Side-chain changes in a nanobody against a DUF768 domain-containing protein

The target is a DUF768 domain-containing protein from Alphaproteobacteria: MDVHTTKFITDWTTEHAPPGAVRDRRVEASRLAARLLNHGATKGLEREDIEEAIGADLEFYMFQAISKAMKQHNGMSDRALRDTPRLRGTLHLSI

The starting nanobody, numbered sequentially along its chain, is: DVQLVESGGGLVQPGGSLRLSCAASESLSRLLTLAWYRQGPGEQRELVAVITARLTTVYADSVKGRFTISRDNAKNMVYLLMSNLRPEDTAVYYCNRFNAEPWGQGTQVTVSS

Computed backbone of the complex, before any changes:
């Protein structure tokens, strides 16, 4: 595990993850992943380098980061920006 | 090109158990994040469980405590052990990499008395 690459990813993600609830966490995760890849390319990091450092697909990493930010934002339960009514993941903050 | 093929679905009574299997066409160790999804009648496909290469697992709230995802890289298999099944778990279940396409045919799980 490359500590410098991991710190870059965690710091960038903390700074750029949406500060609150989002409508579709999987869509937002893909958008955030694309932004990190664009930024990482300016530092010579490719998707493979990033994913090796985090041990997961980048989109899943971003999905978790967004879920954590939603939990911190909502300190208490919040349903206002959930996915469609049938998405059981609307309370995945315990993930 | 990794193909993921689901199997093990069937008809089960409420409260029953079922284990789904997902066979990969090549080495599973190259796949960092694997997931089970499901799509019920008239519903959108939803994420059920995720497992990473480092064996971190994550579950939808609706299945937490009842479902267990696992992976066996040596056998190129991903599993979903479903316990205490409810009629609401009736769906076609899909195995895939996280947020990837294309989707396989899935395996039907029906929970009914």
């Amino acid at each position: 595990m490359d500590v410098h690459t991991t710190k870059f990813i965690t710091d960038w993600t903390t700074e750029h993850a949406p500060p609150g609830a989002v409508r579709d966490r999987r869509v937002e995760a893909s958008r955030l992943a694309a932004r990190l890849l664009n930024h990482g390319a300016t530092k010579g990091l490719e998707r493979e380098d990033i994913e090796e450092a985090i041990g997961a697909d980048l989109e899943f990493y971003m999905f978790q980061a967004i879920s954590k930010a939603m939990k911190q934002h909502n300190g208490m339960s919040d349903r206002a920006l959930r996915d469609t009514p049938r998405l059981r993941g609307t309370l995945h903050l315990s993930i | 090109d990794v193909q993921l093929v689901e199997s093990g679905g069937g008809l089960v009574q409420p409260g029953g158990s079922l284990r789904l299997s997902c066979a990969a066409s090549e080495s599973l160790s190259r796949l960092l994040t694997l997931a089970w999804y499901r799509q019920g009648p008239g519903e959108q496909r939803e994420l059920v469980a995720v497992i990473t290469a480092r064996l971190t697992t994550v579950y939808a709230d609706s299945v937490k405590g009842r479902f267990t995802i696992s992976r066996d890289n040596a056998k190129n298999m991903v599993y979903l052990l479903m316990s205490n099944l409810r009629p609401e778990d009736t769906a076609v279940y899909y195995c895939n990499r996280f947020n990837a396409e294309p989707w396989g045919q899935g395996t039907q799980v029906t929970v009914s008395s």

All structures and changes in binding described here are computer predictions, not measurements.

The first variant is Phe98Lys, in CDR3 of the binder, where the phenylalanine lies against Glu59, Phe60 and Phe63 on a target helix. It ranks worse than the starting design, which remains the template, and has no reliable binding mode. Lysine could in principle pair with Glu59, but it is probably a poor substitute for a ring beside two aromatic residues.

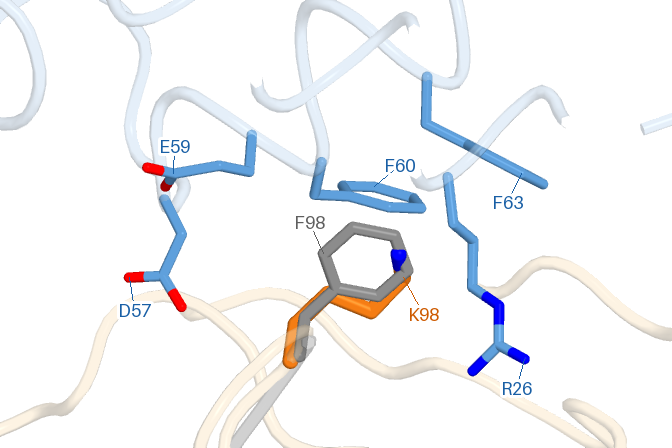
Phe98Lys, overlaid on the template's pose near target Glu59, Phe60 and Phe63, with the old side chain gray, the new one orange and target residues blue. The close-ups each come from a single predicted structure, whose polar contacts are dashed; a bond that most other predictions lack is treated as absent in the text.

Thr33Val in CDR1 is combined with Tyr59Phe in CDR2. The threonine hydrogen-bonds to the backbone of target Asp57 and touches Phe60, while the tyrosine only grazes target Ile95. Predicted affinity falls, and the nanobody cannot be placed with confidence. Each mutation removes a hydroxyl. Given its hydrogen bond, the threonine seems the costlier loss, though the two are not tested separately.

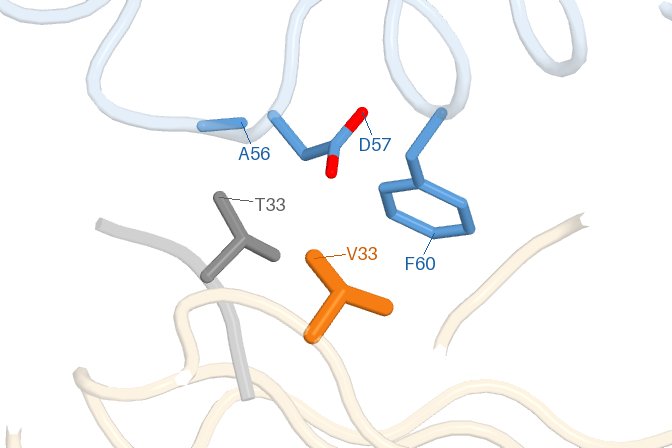
Thr33Val beside target Ala56, Asp57 and Phe60.

The next variant joins Val58Phe in CDR2 with Arg97His in CDR3. The valine rests on target Phe60 and Ile95, and the arginine has no consistent partner on the target. The pair ranks lower, with an uncertain pose. A ring may crowd the valine's site, or the arginine may matter indirectly by supporting its loop.

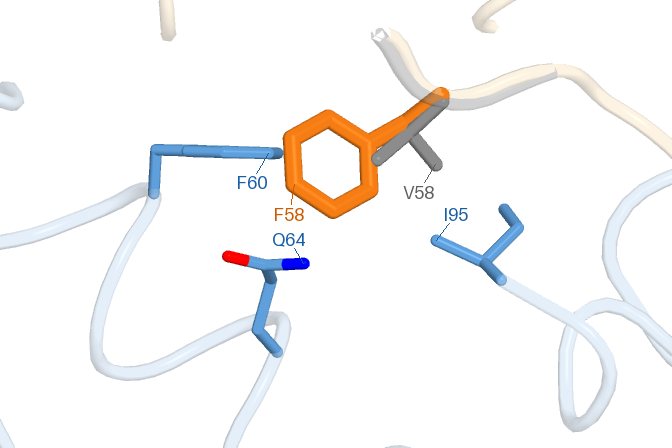
Val58Phe, overlaid on the template's pose near target Phe60, Gln64 and Ile95.

Leu32Asp and Thr33Val alter adjacent CDR1 residues. The leucine contacts target Glu51, Ala56 and Asp57, and the threonine bonds to the Asp57 backbone. Computed binding goes down, and no dependable complex emerges. A carboxylate between two acidic target residues would be expected to meet repulsion, while valine cannot make the side-chain hydrogen bond.

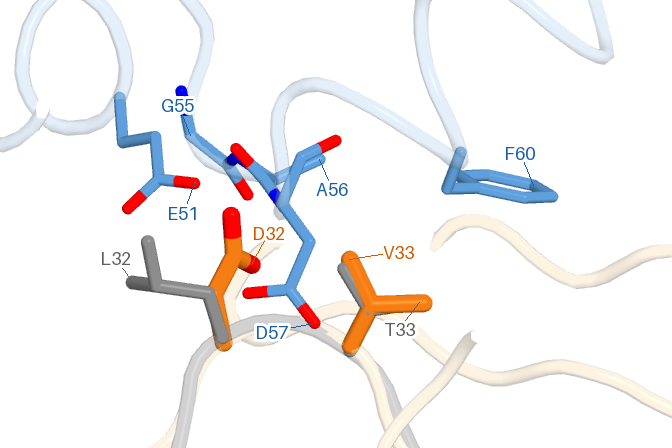
Leu32Asp and Thr33Val, overlaid on the template's pose near target Glu51, Ala56, Asp57 and Phe60.

Leu32Lys places a positive charge by target Glu51 and Asp57, and the accompanying Val58Asn puts an amide where valine meets target Phe60 and Ile95. This variant ranks worse, and its placement is unresolved. Any attraction from the lysine apparently fails to offset the exchange of two nonpolar side chains for polar ones.

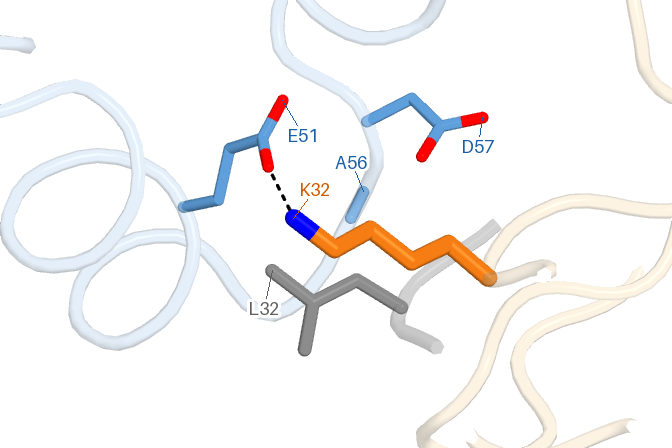
Leu32Lys near target Glu51, Ala56 and Asp57.

In CDR2, Thr52His is paired with Arg54Lys. The threonine touches target Phe60, while the arginine hydrogen-bonds to the backbone of target Glu52 and Ile54 and lies along Gly55. Predicted affinity drops, with no well-defined pose. Histidine may be too bulky, and lysine keeps the charge but lacks the guanidinium group's spread of hydrogen-bond donors.

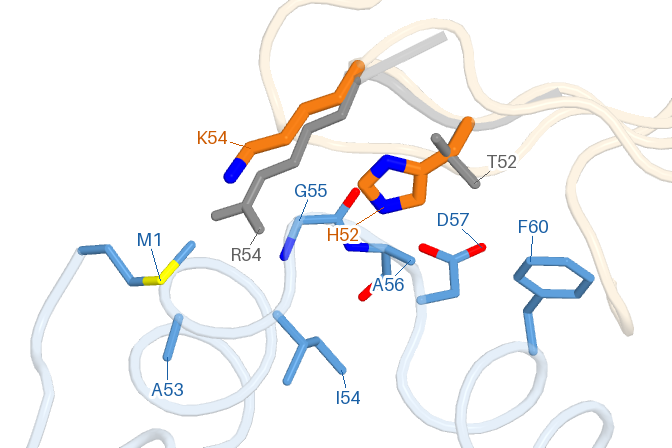
Thr52His and Arg54Lys, overlaid on the template's pose near target Ala53 to Asp57 and Phe60.

Val58Ile lengthens the binder side chain next to target Phe60 and Ile95, while Phe98Gln replaces the ring that meets target Glu59, Phe60 and Phe63. Together they rank far worse, leaving the binding mode in doubt. In view of Phe98Lys, loss of the ring is the likelier cause, although isoleucine may contribute.

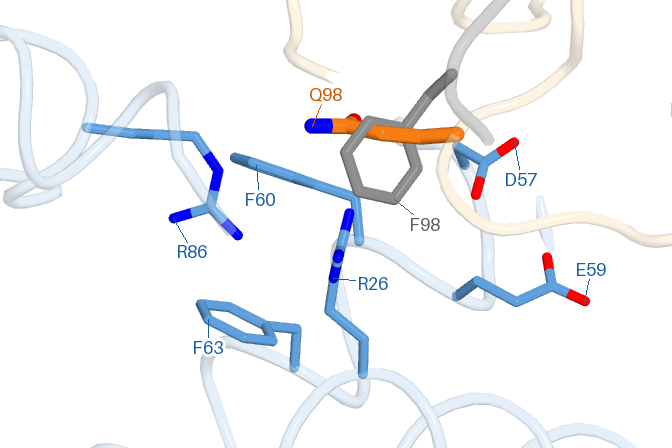
Phe98Gln near target Glu59, Phe60 and Phe63.

Val50Ser changes a single CDR2 residue, whose partner is target Phe60. Computed binding goes down, and the model settles on no trustworthy arrangement. Serine is smaller and more polar than valine, so it probably covers the phenyl ring less well.

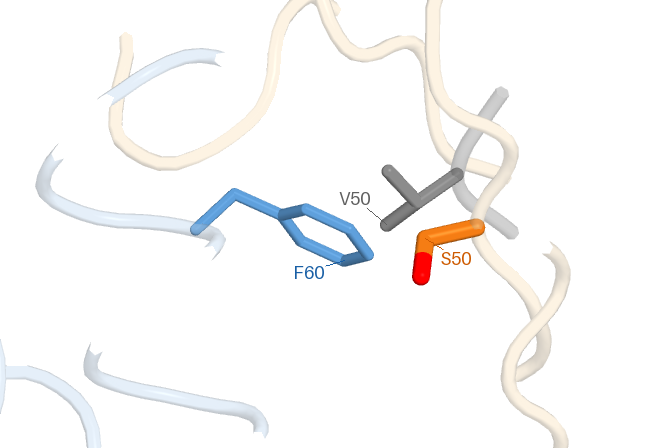
Val50Ser next to target Phe60.

Thr33Tyr and Val58Leu enlarge two binder residues that touch target Phe60, the first of which also bonds to the Asp57 backbone. The variant ranks much lower and lacks a credible pose. Tyrosine retains a hydroxyl but carries it much farther from the main chain, which suggests lost bonding geometry and crowding. The leucine's share is unknown.

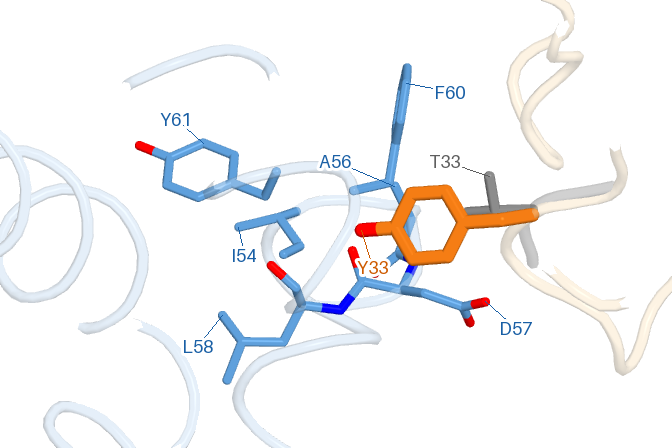
Thr33Tyr, overlaid on the template's pose near target Ala56, Asp57, Phe60 and Tyr61.

Asn99Trp replaces a CDR3 residue that touches target Arg26 and hydrogen-bonds to target Ser30. Predicted affinity rises sharply, and this variant becomes the template. The tryptophan lies against Arg26 without the Ser30 bond, and the nanobody shifts, taking its framework Leu47 away from target Phe63. An indole offers arginine a broad face for packing and cation–π attraction, which plausibly outweighs these losses.

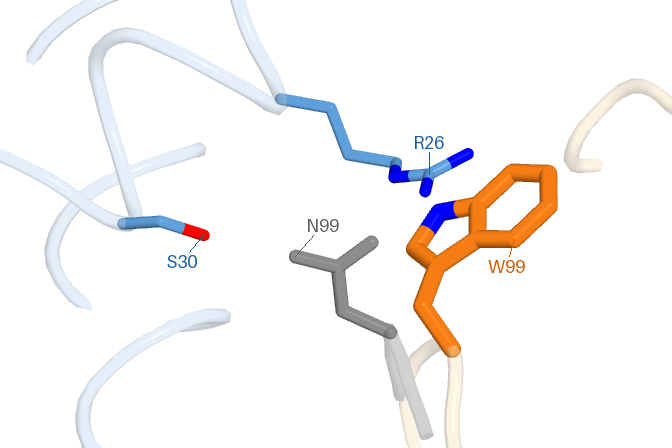
Asn99Trp with target Arg26 and Ser30.

On this template, Thr33Gln lengthens the residue that bonds to the target's Asp57 backbone and touches Phe60. It ranks far worse. Glutamine keeps those contacts, and the visible loss is between binder Thr52 and target Phe60. That alone hardly explains so large a fall, but the longer side chain may fit awkwardly in a tight site.

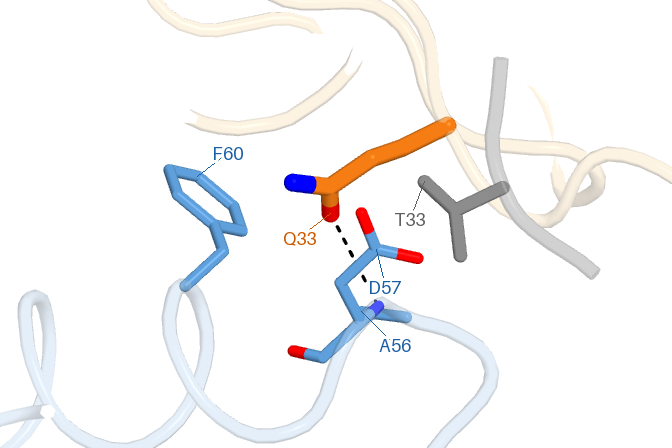
Thr33Gln beside target Ala56, Asp57 and Phe60.

Leu32Asn comes with Phe98Tyr. The leucine now covers target Glu51, Gly55 and Ala56, and the phenylalanine meets target Glu59, Phe60 and Phe63. Computed binding declines. Asparagine retains only Ala56, and tyrosine gains Asp57 but loses Phe63. Binder Thr33 forms additional hydrogen bonds with Asp57, yet these seem not to make up for the reduced nonpolar packing.

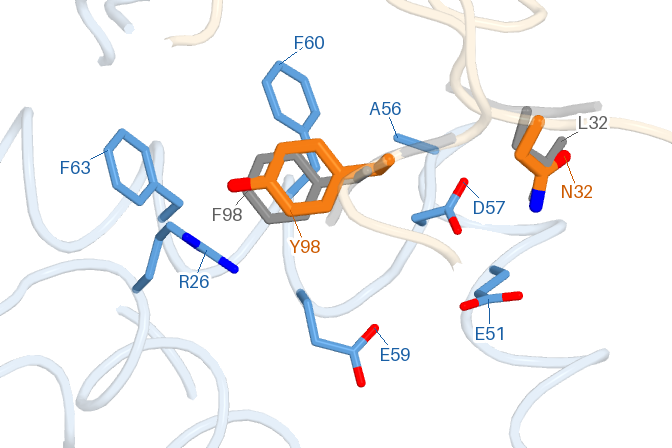
Phe98Tyr and Leu32Asn among target Glu51, Ala56, Asp57, Glu59, Phe60 and Phe63.

Leu32Asp is next tried with Arg54Lys. Both original residues touch target Gly55, with the leucine also near Glu51 and the arginine now bonded to the backbone of target Ala53. The combination ranks far lower, and its pose is unreliable. Charge repulsion at binder position 32 and poorer contact at 54 are both plausible, and neither is isolated.

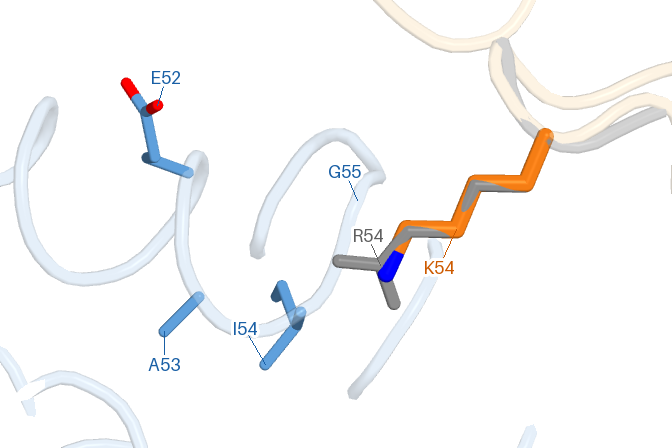
Arg54Lys, overlaid on the template's pose near target Glu52, Ala53, Ile54 and Gly55.

Trp99Glu exchanges the indole lying on target Arg26 for an acid. Predicted affinity falls steeply, and the complex is no longer modelled with confidence. Although glutamate could form a salt bridge, this site appears to reward a broad aromatic surface more than an opposite charge.

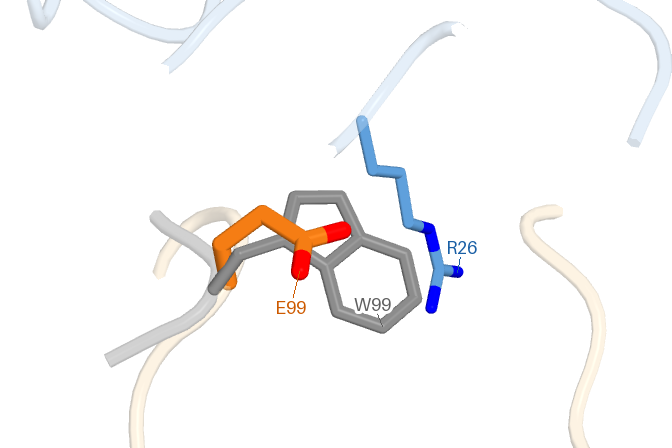
Trp99Glu near target Arg26.

Arg54Phe and Val58Ser are introduced together in CDR2. The arginine bonds to the target's Ala53 backbone and touches Gly55, and the valine contacts target Ile95. The variant ranks far better and takes over as the template. Phenylalanine lies across target Ala53, Ile54 and Gly55, where a helix ends, while serine keeps Ile95 and hydrogen-bonds to target Gln64. Binder Thr52 also reaches target Ala56, and binder Ala53 settles on Gly55 with a hydrogen bond between their backbones. The loop seems to seat more closely, but the credit cannot be divided between the mutations.

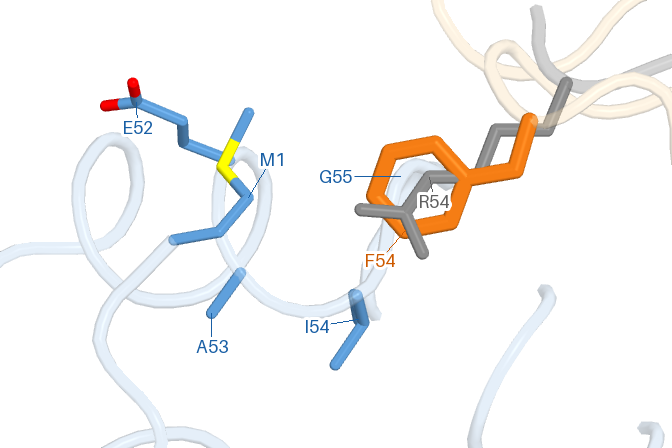
Arg54Phe with target Met1, Glu52, Ala53, Ile54 and Gly55.

Thr52Ile makes the binder residue against target Ala56 larger and nonpolar. Computed binding goes down markedly. Isoleucine touches both Ala56 and Phe60, but the pose moves, breaking the bond from binder Ser58 to target Gln64 and separating binder Leu32 from target Gly55. The added bulk probably pushes neighboring contacts out of register.

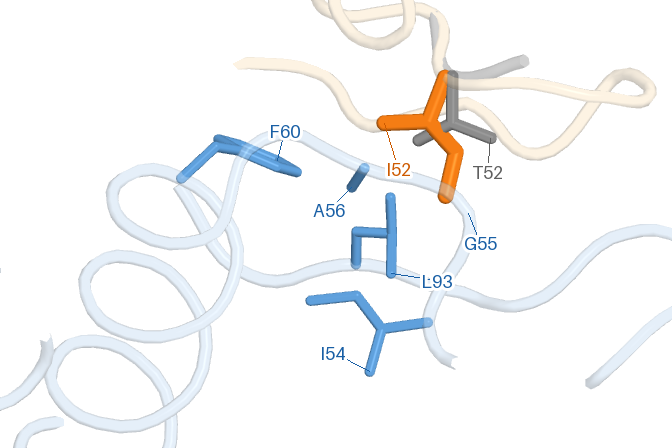
Thr52Ile near target Gly55, Ala56 and Phe60, with the old binder overlaid on the new pose.

Leu32Trp enlarges the side chain over target Glu51, Gly55 and Ala56. The variant ranks much worse. Tryptophan extends to target Glu52 and Asp57, but the nanobody is displaced, so that binder Ala53 leaves target Gly55 and binder Phe54 leaves target Ala53. The indole appears to gain its surface at the expense of CDR2.

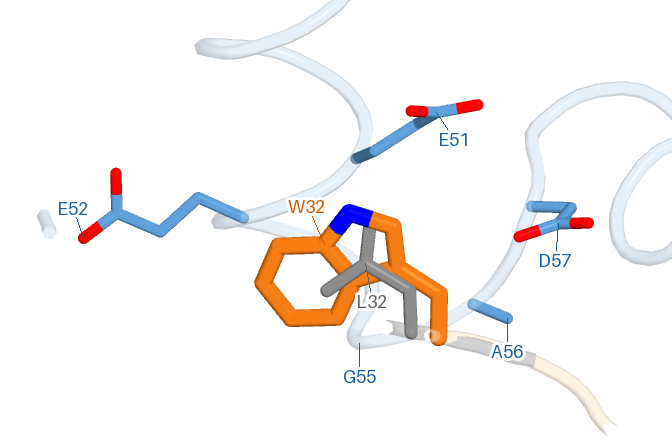
Leu32Trp against target Glu51, Glu52, Gly55, Ala56 and Asp57.

Ala53Lys is combined with Phe98Trp. The binder's alanine touches target Gly55 and bonds to it through the backbone, and the phenylalanine meets target Glu59, Phe60 and Phe63. Predicted affinity rises, making this the new template. Lysine preserves the Gly55 contacts, while tryptophan keeps its predecessor's partners and adds Asp57. The wider ring may cover the helix better, and positive charge may suit this acidic region, but neither effect is shown alone.

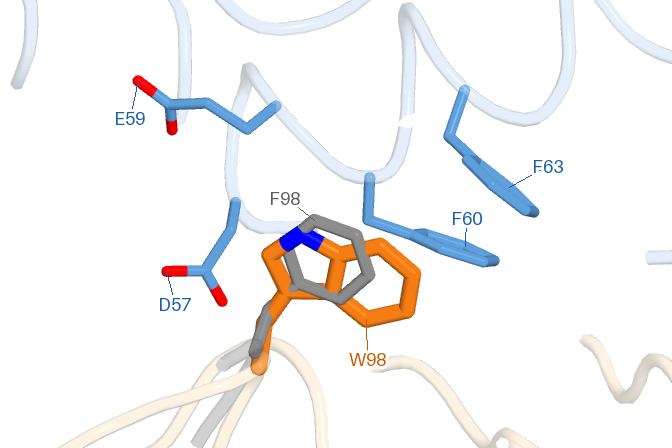
Phe98Trp against target Asp57, Glu59, Phe60 and Phe63.

Phe54Gly removes the binder ring that now spans target Met1, Ala53, Ile54 and Gly55. It ranks lower, so the template stands. Glycine only brushes Gly55, and binder Leu32 and Lys53 lose their packing on that residue. The ring thus seems both to supply contact and to steady its neighbors, though glycine's flexibility may add to the loss.

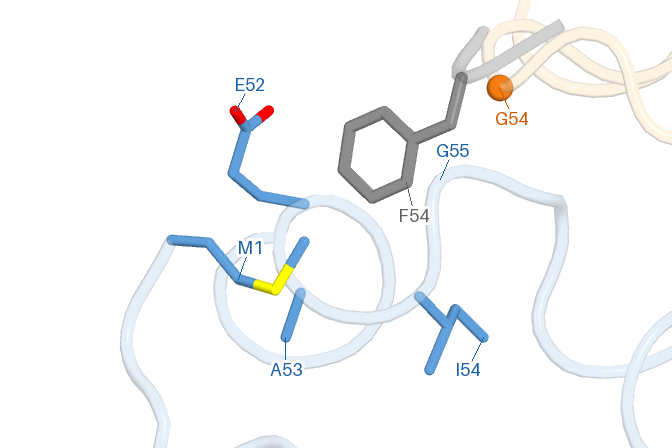
Phe54Gly near target Met1, Ala53, Ile54 and Gly55.

The best design carries Ala53Lys, Arg54Phe, Val58Ser, Phe98Trp and Asn99Trp. It ranks far above the start and has a confidently predicted interface. Its sequence is: DVQLVESGGGLVQPGGSLRLSCAASESLSRLLTLAWYRQGPGEQRELVAVITKFLTTSYADSVKGRFTISRDNAKNMVYLLMSNLRPEDTAVYYCNRWWAEPWGQGTQVTVSS

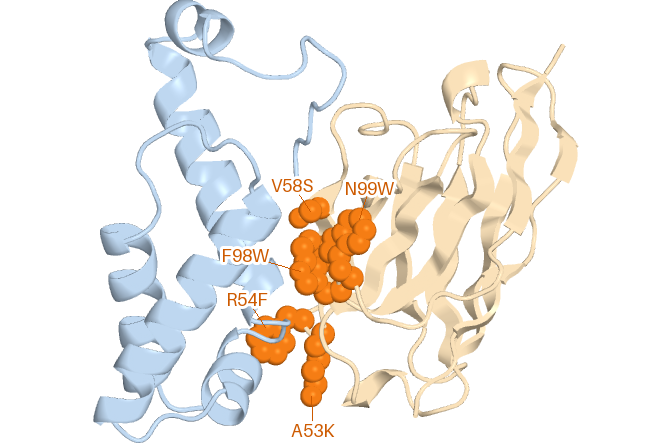
The whole final complex, with the target pale blue, the binder pale orange and the side chains that differ from the start as orange spheres.

For this target, the predictions favor aromatic side chains at three binder positions. Tryptophan at 99 lies on target Arg26 and has the clearest individual support. Tryptophan or phenylalanine at 98 covers target Glu59, Phe60 and Phe63, and phenylalanine at 54 covers the helix end leading into target Gly55.

Around the target's Gly55–Asp57 loop and Phe60, they favor a close fit by modest side chains: leucine at binder position 32, threonine at 33 to hydrogen-bond with Asp57, valine at 50 and threonine at 52. Binder position 53 bonds to Gly55 through its backbone and accepts lysine. Serine at 58 reaches target Gln64, though it is tested only alongside Phe54. At the edge of the final model, framework Leu47 touches target Ile95 and framework Asp61 bonds to target His92, both untested.

The predictions argue against extra bulk at binder positions 32, 33 and 52, even when it adds local contacts, and against a polar replacement for Val50. They also disfavor trading the rings at 98 and 99 for charged side chains, however complementary the neighboring target charge may look.